Designing a nanobody against a Thermogemmatispora CRISPR polymerase domain

How can a binder cover a patch of greasy, aromatic side chains while accommodating the charges around it? Burying nonpolar surface is generally favorable, but stripping water from a charged group is costly unless a partner takes its place. This site, formed by helices and a loop, mixes tryptophan, leucine and phenylalanine with glutamate and arginine. It belongs to the minimal CRISPR polymerase domain-containing protein of Thermogemmatispora, and the sequence may represent just one domain.

Target: MGVIEHRSGYQVERVYGIDGDKIGARLEALFIQNDLAEIRRFSQRVTEAMEEIKRLIKCNDGDIVFCSGDSILFLGNFEDEWCRWILQRFAELTGCTASMGVGESPQEAYLGLKLAKAVGGGALIYYRQWETCP

The binder is a nanobody (VHH) of 114 residues.

Starting design: QVQLVESGGGLVQVGGSLRLSCVVSGSDIEYSLLGWYRQAPGKRREMVADIYSPDNPNYAGSVKGRFTISRDNAKKTSYLQMNNVKPEDTGVYYCRLLGSKTYWGQGTQVTVSS

Here is the predicted structure of the unmutated complex.
């Protein structure tokens, strides 16, 4: 809480979780179609999209904590419009939407991301957890 | 300190052409979305065009086919080529850089006269 009150740019910022929507379902459909070439092409598109998004994060002062498959957890201080633009880039590159959860902790970012998925994907959710009073 | 300086505005006749430039200092632009916005008197600022990669510029419907946005990352410059201008294109044109923060230029006036 105290760190959030300091806007000096040198303190812990927000935590962001991004994840592609229905990537597994898209791959399952391709397996059923028995199309190895398209499986390879789709996988390559997702991989290339994730590499571009990592570069966008790093080059705009973000700090990547975790990146695996179609998921990234990162730290920084990004405006809503930038976050929405990142989601748009993922969709343009892959043909699938992505979701993003944002919070003040990894737990909140993760819960925001889960909520974004639950409401249908393609969403940017800022999540704050209630603190219990003593 | 990041600064954006627009140039190339002025008076242009209906049907004419004008090229706007925006020079960025204090930051690289390679991994940022560059845009042009405009504001007519009494109206809200609206998007005209933006560009991240040369292959995928975006345009407002009112300027498609007439305006072309481009960028030169080595010169840290964004360009807006305005062709076949119309009276409704009159306004102050602002350059924008979208990265972790949003930066705006001071604006350059474009006036389309008949």
């Amino acid at each position: 809480m105290g760190v959030i009150e300091h806007r000096s740019g040198y303190q812990v910022e927000r935590v962001y979780g991004i994840d592609g929507d229905k990537i597994g379902a898209r791959l399952e459909a391709l397996f059923i179609q028995n199309d190895l070439a398209e499986i390879r092409r789709f996988s390559q598109r997702v991989t290339e999209a994730m590499e571009e998004i990592k570069r966008l994060i790093k080059c705009n002062d973000g700090d990547i904590v975790f990146c695996s498959g179609d998921s990234i957890l990162f730290l920084g201080n990004f405006e809503d419009e930038w976050c929405r633009w990142i989601l748009q880039r993922f969709a343009e590159l892959t043909g699938c939407t992505a979701s993003m959860g944002v919070g003040e902790s990894p737990q909140e970012a993760y819960l925001g991301l889960k909520l974004a998925k639950a409401v249908g994907g393609g969403a940017l959710i800022y999540y704050r957890q209630w603190e219990t009073c003593p | 300190q990041v600064q954006l300086v627009e140039s190339g505005g002025g008076l242009v006749q209906v049907g004419g052409s004008l090229r706007l430039s925006c020079v960025v200092s204090g930051s690289d632009i390679e991994y940022s979305l560059l845009g042009w916005y405009r504001q007519a008197p009494g109206k809200r600022r609206e998007m005209v065009a933006d560009i991240y990669s040369p292959d995928n510029p975006n345009y407002a419907g009112s300027v498609k086919g007439r305006f072309t946005i481009s960028r030169d990352n080595a010169k840290k410059t964004s360009y807006l080529q305005m062709n076949n201008v119309k009276p409704e294109d009159t306004g102050v044109y602002y350059c924008r850089l979208l990265g972790s923060k949003t930066y705006w230029g001071q604006g350059t006036q474009v006036t389309v006269s008949s």

All structures and binding outcomes here come from computation, and none has been measured. Numbering runs sequentially along each chain and follows no antibody scheme. Each design is built from and compared with the reference, the best design so far, which is initially the starting sequence.

1. The binder's T102, in CDR3, hydrogen-bonds to the target's E79, with both backbone and side-chain bonding. Does predicted binding rise after T102I? No, it falls. The design has no reliable pose, so its contacts are unknown. Isoleucine lacks threonine's hydroxyl and is larger, and the extra nonpolar bulk may sit poorly beside a carboxylate.

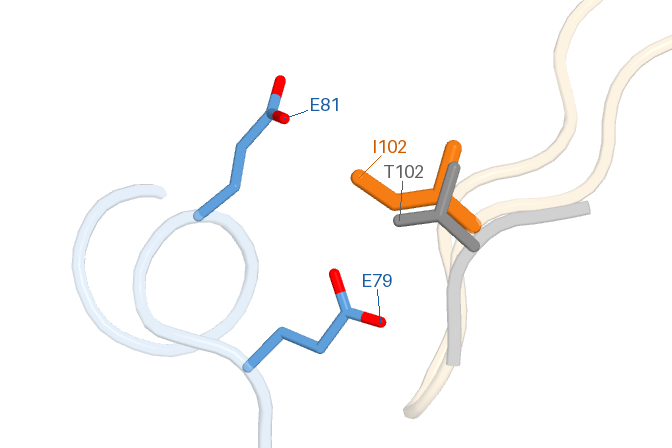
T102I near the target's E79 and E81, with the old side chain in gray, the new one in orange and target residues in blue. The close-ups each come from a single predicted structure, whose polar contacts are dashed; the text follows the consensus of the predictions, so the two can differ.

2. R96, also in the binder's CDR3, forms a salt bridge with the target's E81. Does the R96D variant outperform the reference in predicted binding? No, it underperforms badly, and its position on the target is uncertain. Reversing the charge probably replaces an attraction to E81 with a repulsion.

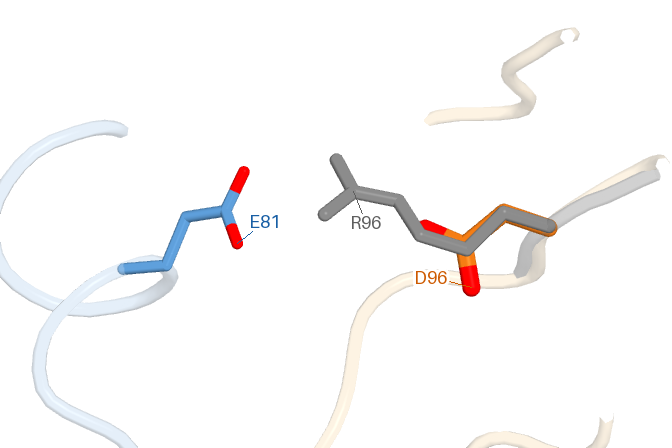
R96D, laid onto the earlier design's pose, with the target's E81.

3. The binder's S100, in CDR3, rests against the target's N60 and F78 and shares a backbone hydrogen bond with N60. Does S100N make the nanobody a weaker binder in the prediction? No, binding is about unchanged. Asparagine keeps those contacts and adds a backbone-to-backbone hydrogen bond with the target's E79, while the binder's L98 reaches the target's W85. These additions apparently bring little net benefit, and the reference stays.

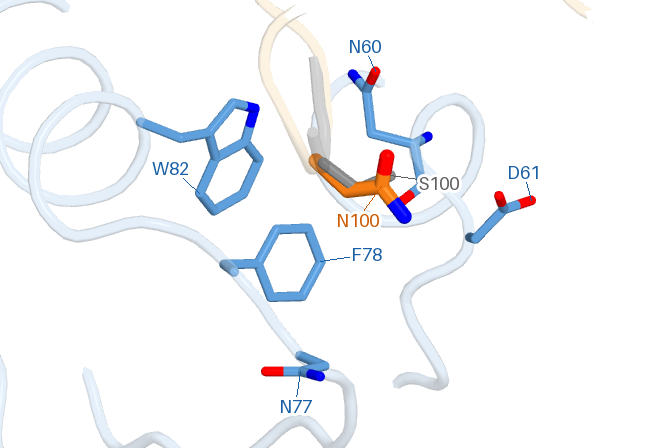
S100N among the target's N60, D61, N77, F78 and W82.

4. Back at the binder's T102, with its hydrogen bonds to the target's E79, does predicted binding rise after T102V? No, it stays flat, and the substitution is not kept. Valine only grazes E79, but the binder's S100 now bonds to that residue's backbone and its L98 meets the target's W85. The hydroxyl thus seems dispensable. Valine is close to threonine in size, which suggests that bulk is the difficulty with isoleucine.

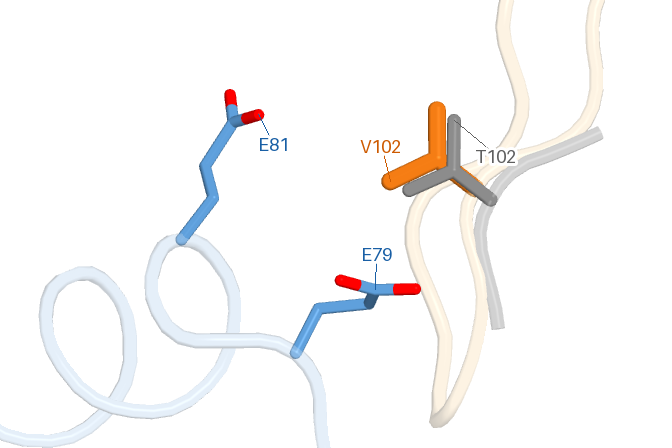
T102V beside the target's E79 and E81.

5. The binder's L98, in CDR3, lies against the target's E81 and W82. Does the L98F variant outperform the reference in predicted binding? No, it falls far behind and yields no dependable pose. Both residues are hydrophobic, so shape is the likely issue: a broad, rigid ring may not fit where leucine does.

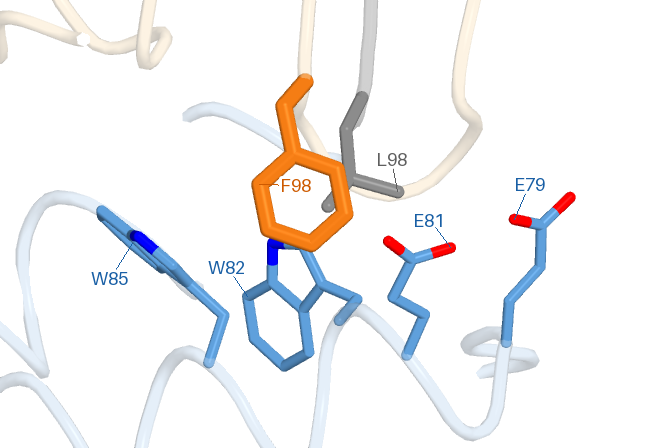
L98F with the target's E79, E81, W82 and W85.

6. K101, in the binder's CDR3, only brushes the target's E79. Does K101G weaken predicted binding? Yes, greatly, and no pose can be trusted. So light a contact hardly explains this. Lysine may complement the acidic surface from a distance, or glycine may leave the loop too flexible.

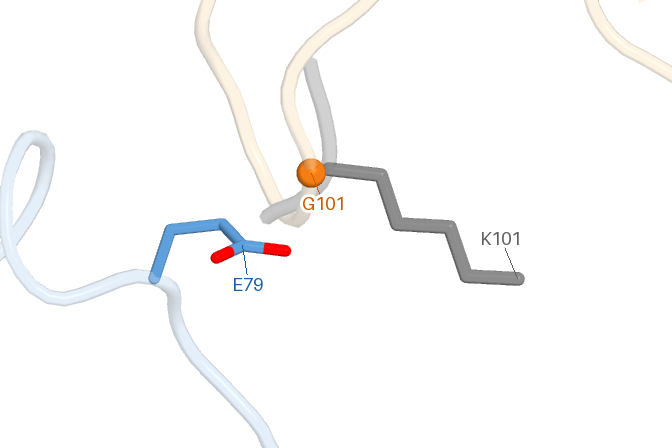
K101G next to the target's E79.

7. The binder's N56, in CDR2, skims the target's R89 and E92. Its S100 contacts the target's N60 and F78, and its T102 bonds to E79. Does predicted binding rise after N56R/S100N/T102Q? No, it falls, leaving the pose unresolved. S100N is neutral alone, so suspicion rests on arginine near the target's R89, the longer side chain at binder position 102, or the combination.

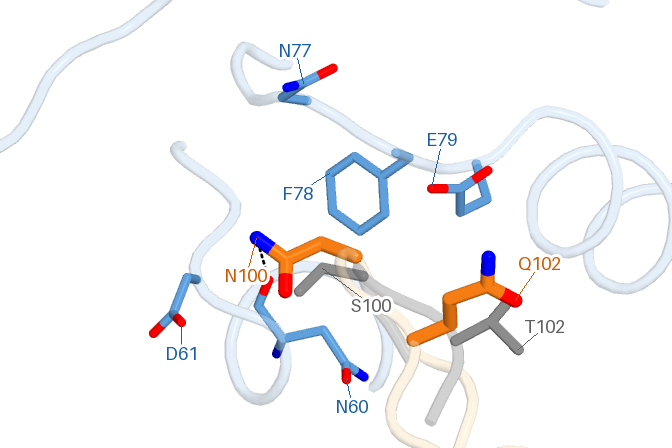
The S100N/T102Q substitutions with the target's N60, D61, N77, F78 and E79.

8. The binder's S100 still lies on the target's N60 and F78, with a backbone hydrogen bond to N60. Does the S100P variant outperform the reference in predicted binding? Yes, it does, and it becomes the reference. Proline keeps the packing, loses the bond to N60 and gains a backbone-to-backbone bond with the target's E79. The binder's L98 also reaches the target's W85. Designs 3 and 4 gain the same contacts without improving, so the benefit more likely comes from proline's ring fitting snugly or stiffening CDR3.

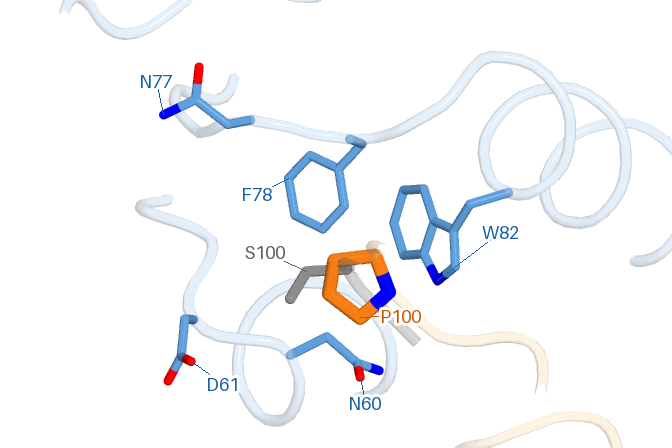
S100P among the target's N60, D61, N77, F78 and W82.

9. The binder's Y31, in CDR1, covers R55, L56 and C59 on a target helix and shares a backbone hydrogen bond with N60. Does Y31W weaken predicted binding? Yes, it does. Tryptophan makes the same contacts, so they do not explain the loss.

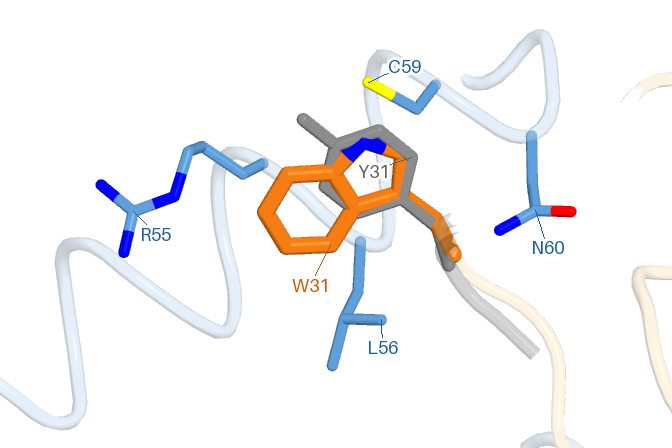
Y31W against the target's R55, L56, C59 and N60.

10. The binder's Y52, in CDR2, presses against the target's L56, W85 and R89. Its R96 pairs with the target's E81, and its G99, in CDR3, lightly touches the target's N60 and W82. Does predicted binding rise after Y52D/R96I/G99S? No, it falls steeply, with no credible pose. Losing both an aromatic ring and a salt bridge is plausibly costly, and serine may crowd the loop, but the effects cannot be separated.

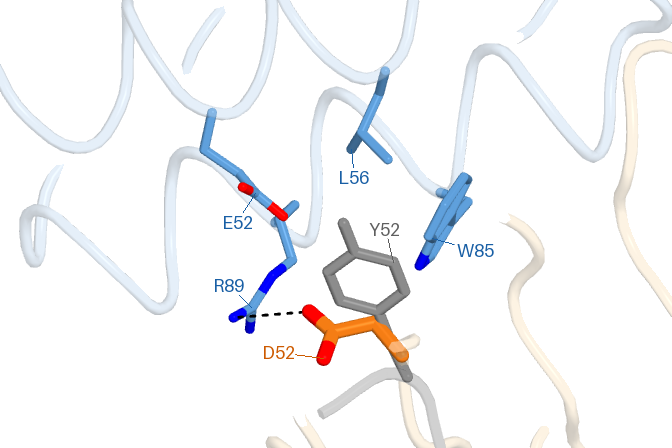
The Y52D substitution with the target's E52, L56, W85 and R89.

11. Consider the binder's Y52 alone, lying across the target's L56, W85 and R89. Does the Y52P variant outperform the reference in predicted binding? No, it underperforms. The ring's packing gives way to a backbone hydrogen bond with W85. The binder's S53 now meets R89, but its L98 loses W85. Proline is probably too small to cover this patch and may also reshape CDR2.

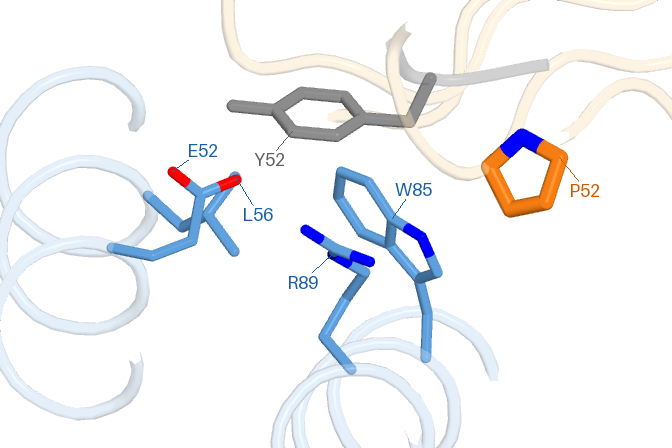
Y52P facing the target's E52, L56, W85 and R89.

12. The binder's Y31 contacts the target's R55, L56, C59 and N60. Its CDR1 neighbor S32 grazes the target's N60 and W85, while S53, in CDR2, has no lasting contact. Does Y31W/S32H/S53K weaken predicted binding? No, it strengthens it, and all three substitutions enter the reference. W31 retains tyrosine's contacts, H32 packs against N60 and hydrogen-bonds to it, and K53 brushes the target's E52 and R89. The binder's Y52 also gains contact with the target's E52. Since Y31W alone is unfavorable, the gain presumably needs one or both of its companions. Histidine has the clearer new interaction, but no design isolates it.

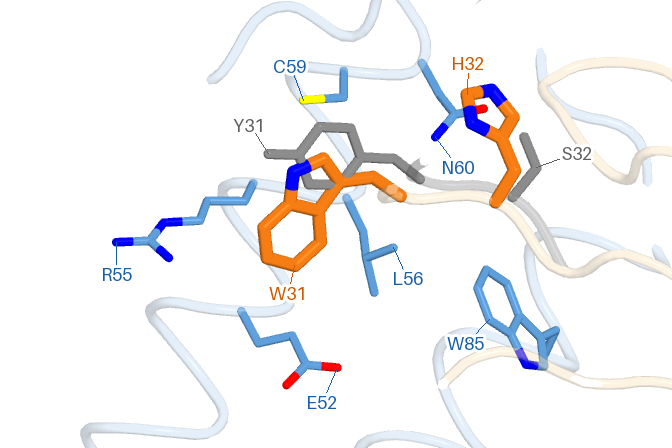
The Y31W/S32H substitutions with the target's E52, R55, L56, C59, N60 and W85.

13. The binder's W31 now covers the target's R55, L56 and C59 and bonds to N60. Its Y52 hydrogen-bonds to the target's E52 and packs against E52, L56, W85 and R89, while its P100 contacts the target's N60, F78 and E79. Does predicted binding rise after W31F/Y52W/P100V? No, it drops sharply, and the pose is uncertain. Resizing the aromatic rings may spoil the fit, or valine may fail to hold the loop as proline does. No single substitution can be blamed.

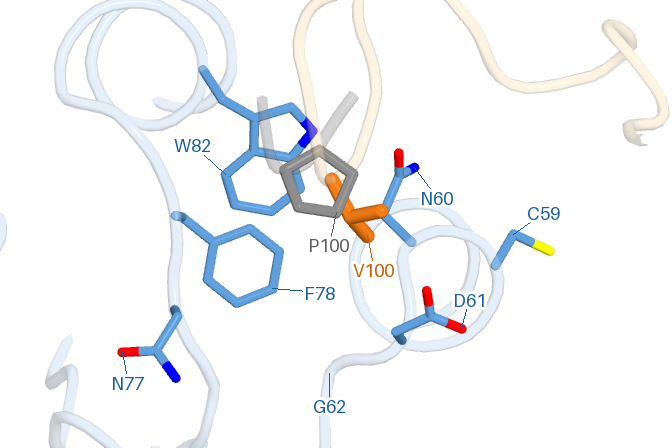
The P100V substitution, laid onto the earlier design's pose, with the target's C59, N60, N77, F78 and W82.

14. The binder's P100 sits against the target's N60 and F78 and bonds backbone to backbone with E79. Does the P100T variant outperform the reference in predicted binding? No, it underperforms by a wide margin. Threonine keeps the packing but loses the hydrogen bond. Like valine, it branches close to the backbone, which may favor a loop shape unsuited to this site.

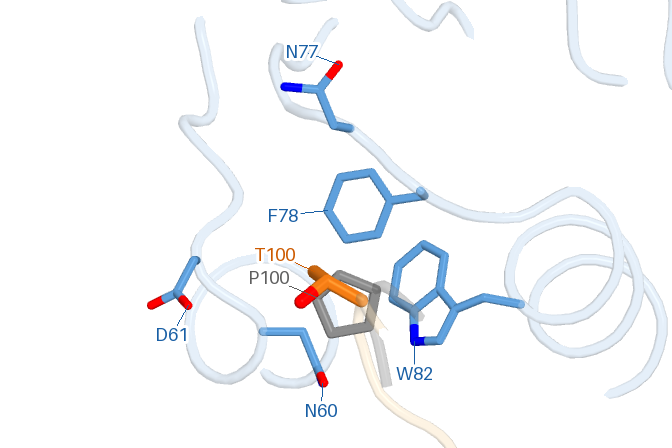
P100T among the target's N60, D61, N77, F78 and W82.

15. The binder's Y52 spans the target's E52, L56, W85 and R89 and hydrogen-bonds to E52. Does Y52F weaken predicted binding? No, it strengthens it, and the substitution is kept. Phenylalanine preserves all the packing without the hydrogen bond. The ring appears to be what matters, and the hydroxyl may cost more to pull from water than its bond repays.

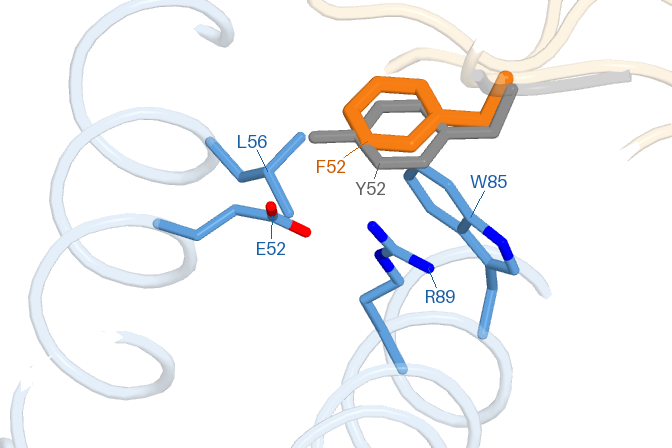
Y52F against the target's E52, L56, W85 and R89.

The best design overall carries Y31W/S32H/Y52F/S53K/S100P. It has a confidently modelled interface and is predicted to bind far better than the starting design.

Final design: QVQLVESGGGLVQVGGSLRLSCVVSGSDIEWHLLGWYRQAPGKRREMVADIFKPDNPNYAGSVKGRFTISRDNAKKTSYLQMNNVKPEDTGVYYCRLLGPKTYWGQGTQVTVSS

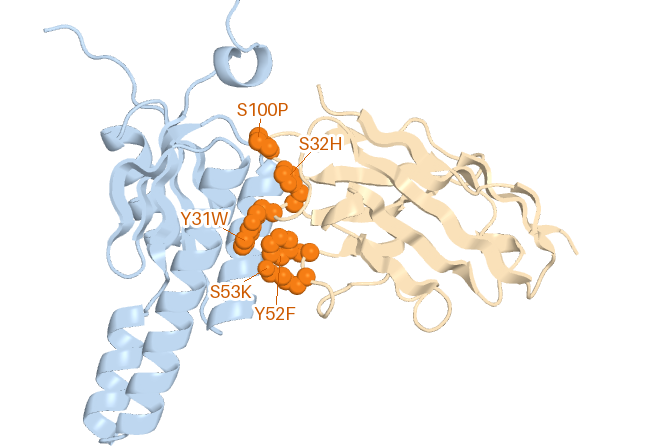
The final complex, with the target in pale blue, the binder in pale orange and side chains that differ from the start as orange spheres.

For this target, the predictions favor nonpolar packing on the helices with well-placed polar partners alongside. Binder position 52 does best with phenylalanine over the target's L56 and W85, while the binder's L33 also meets W85 and its L98 contacts E81, W82 and W85. An aromatic residue at binder position 31 covers the target's R55, L56 and C59, though tryptophan is favored only together with H32, which engages the target's N60, and K53.

In CDR3, the predictions favor R96 opposite the target's E81, proline at 100 against the target's N60 and F78, and K101 with a compact threonine or valine at 102 beside the target's E79. They disfavor aspartate at binder position 96, phenylalanine at 98, threonine at 100, glycine at 101, isoleucine at 102 and proline at 52.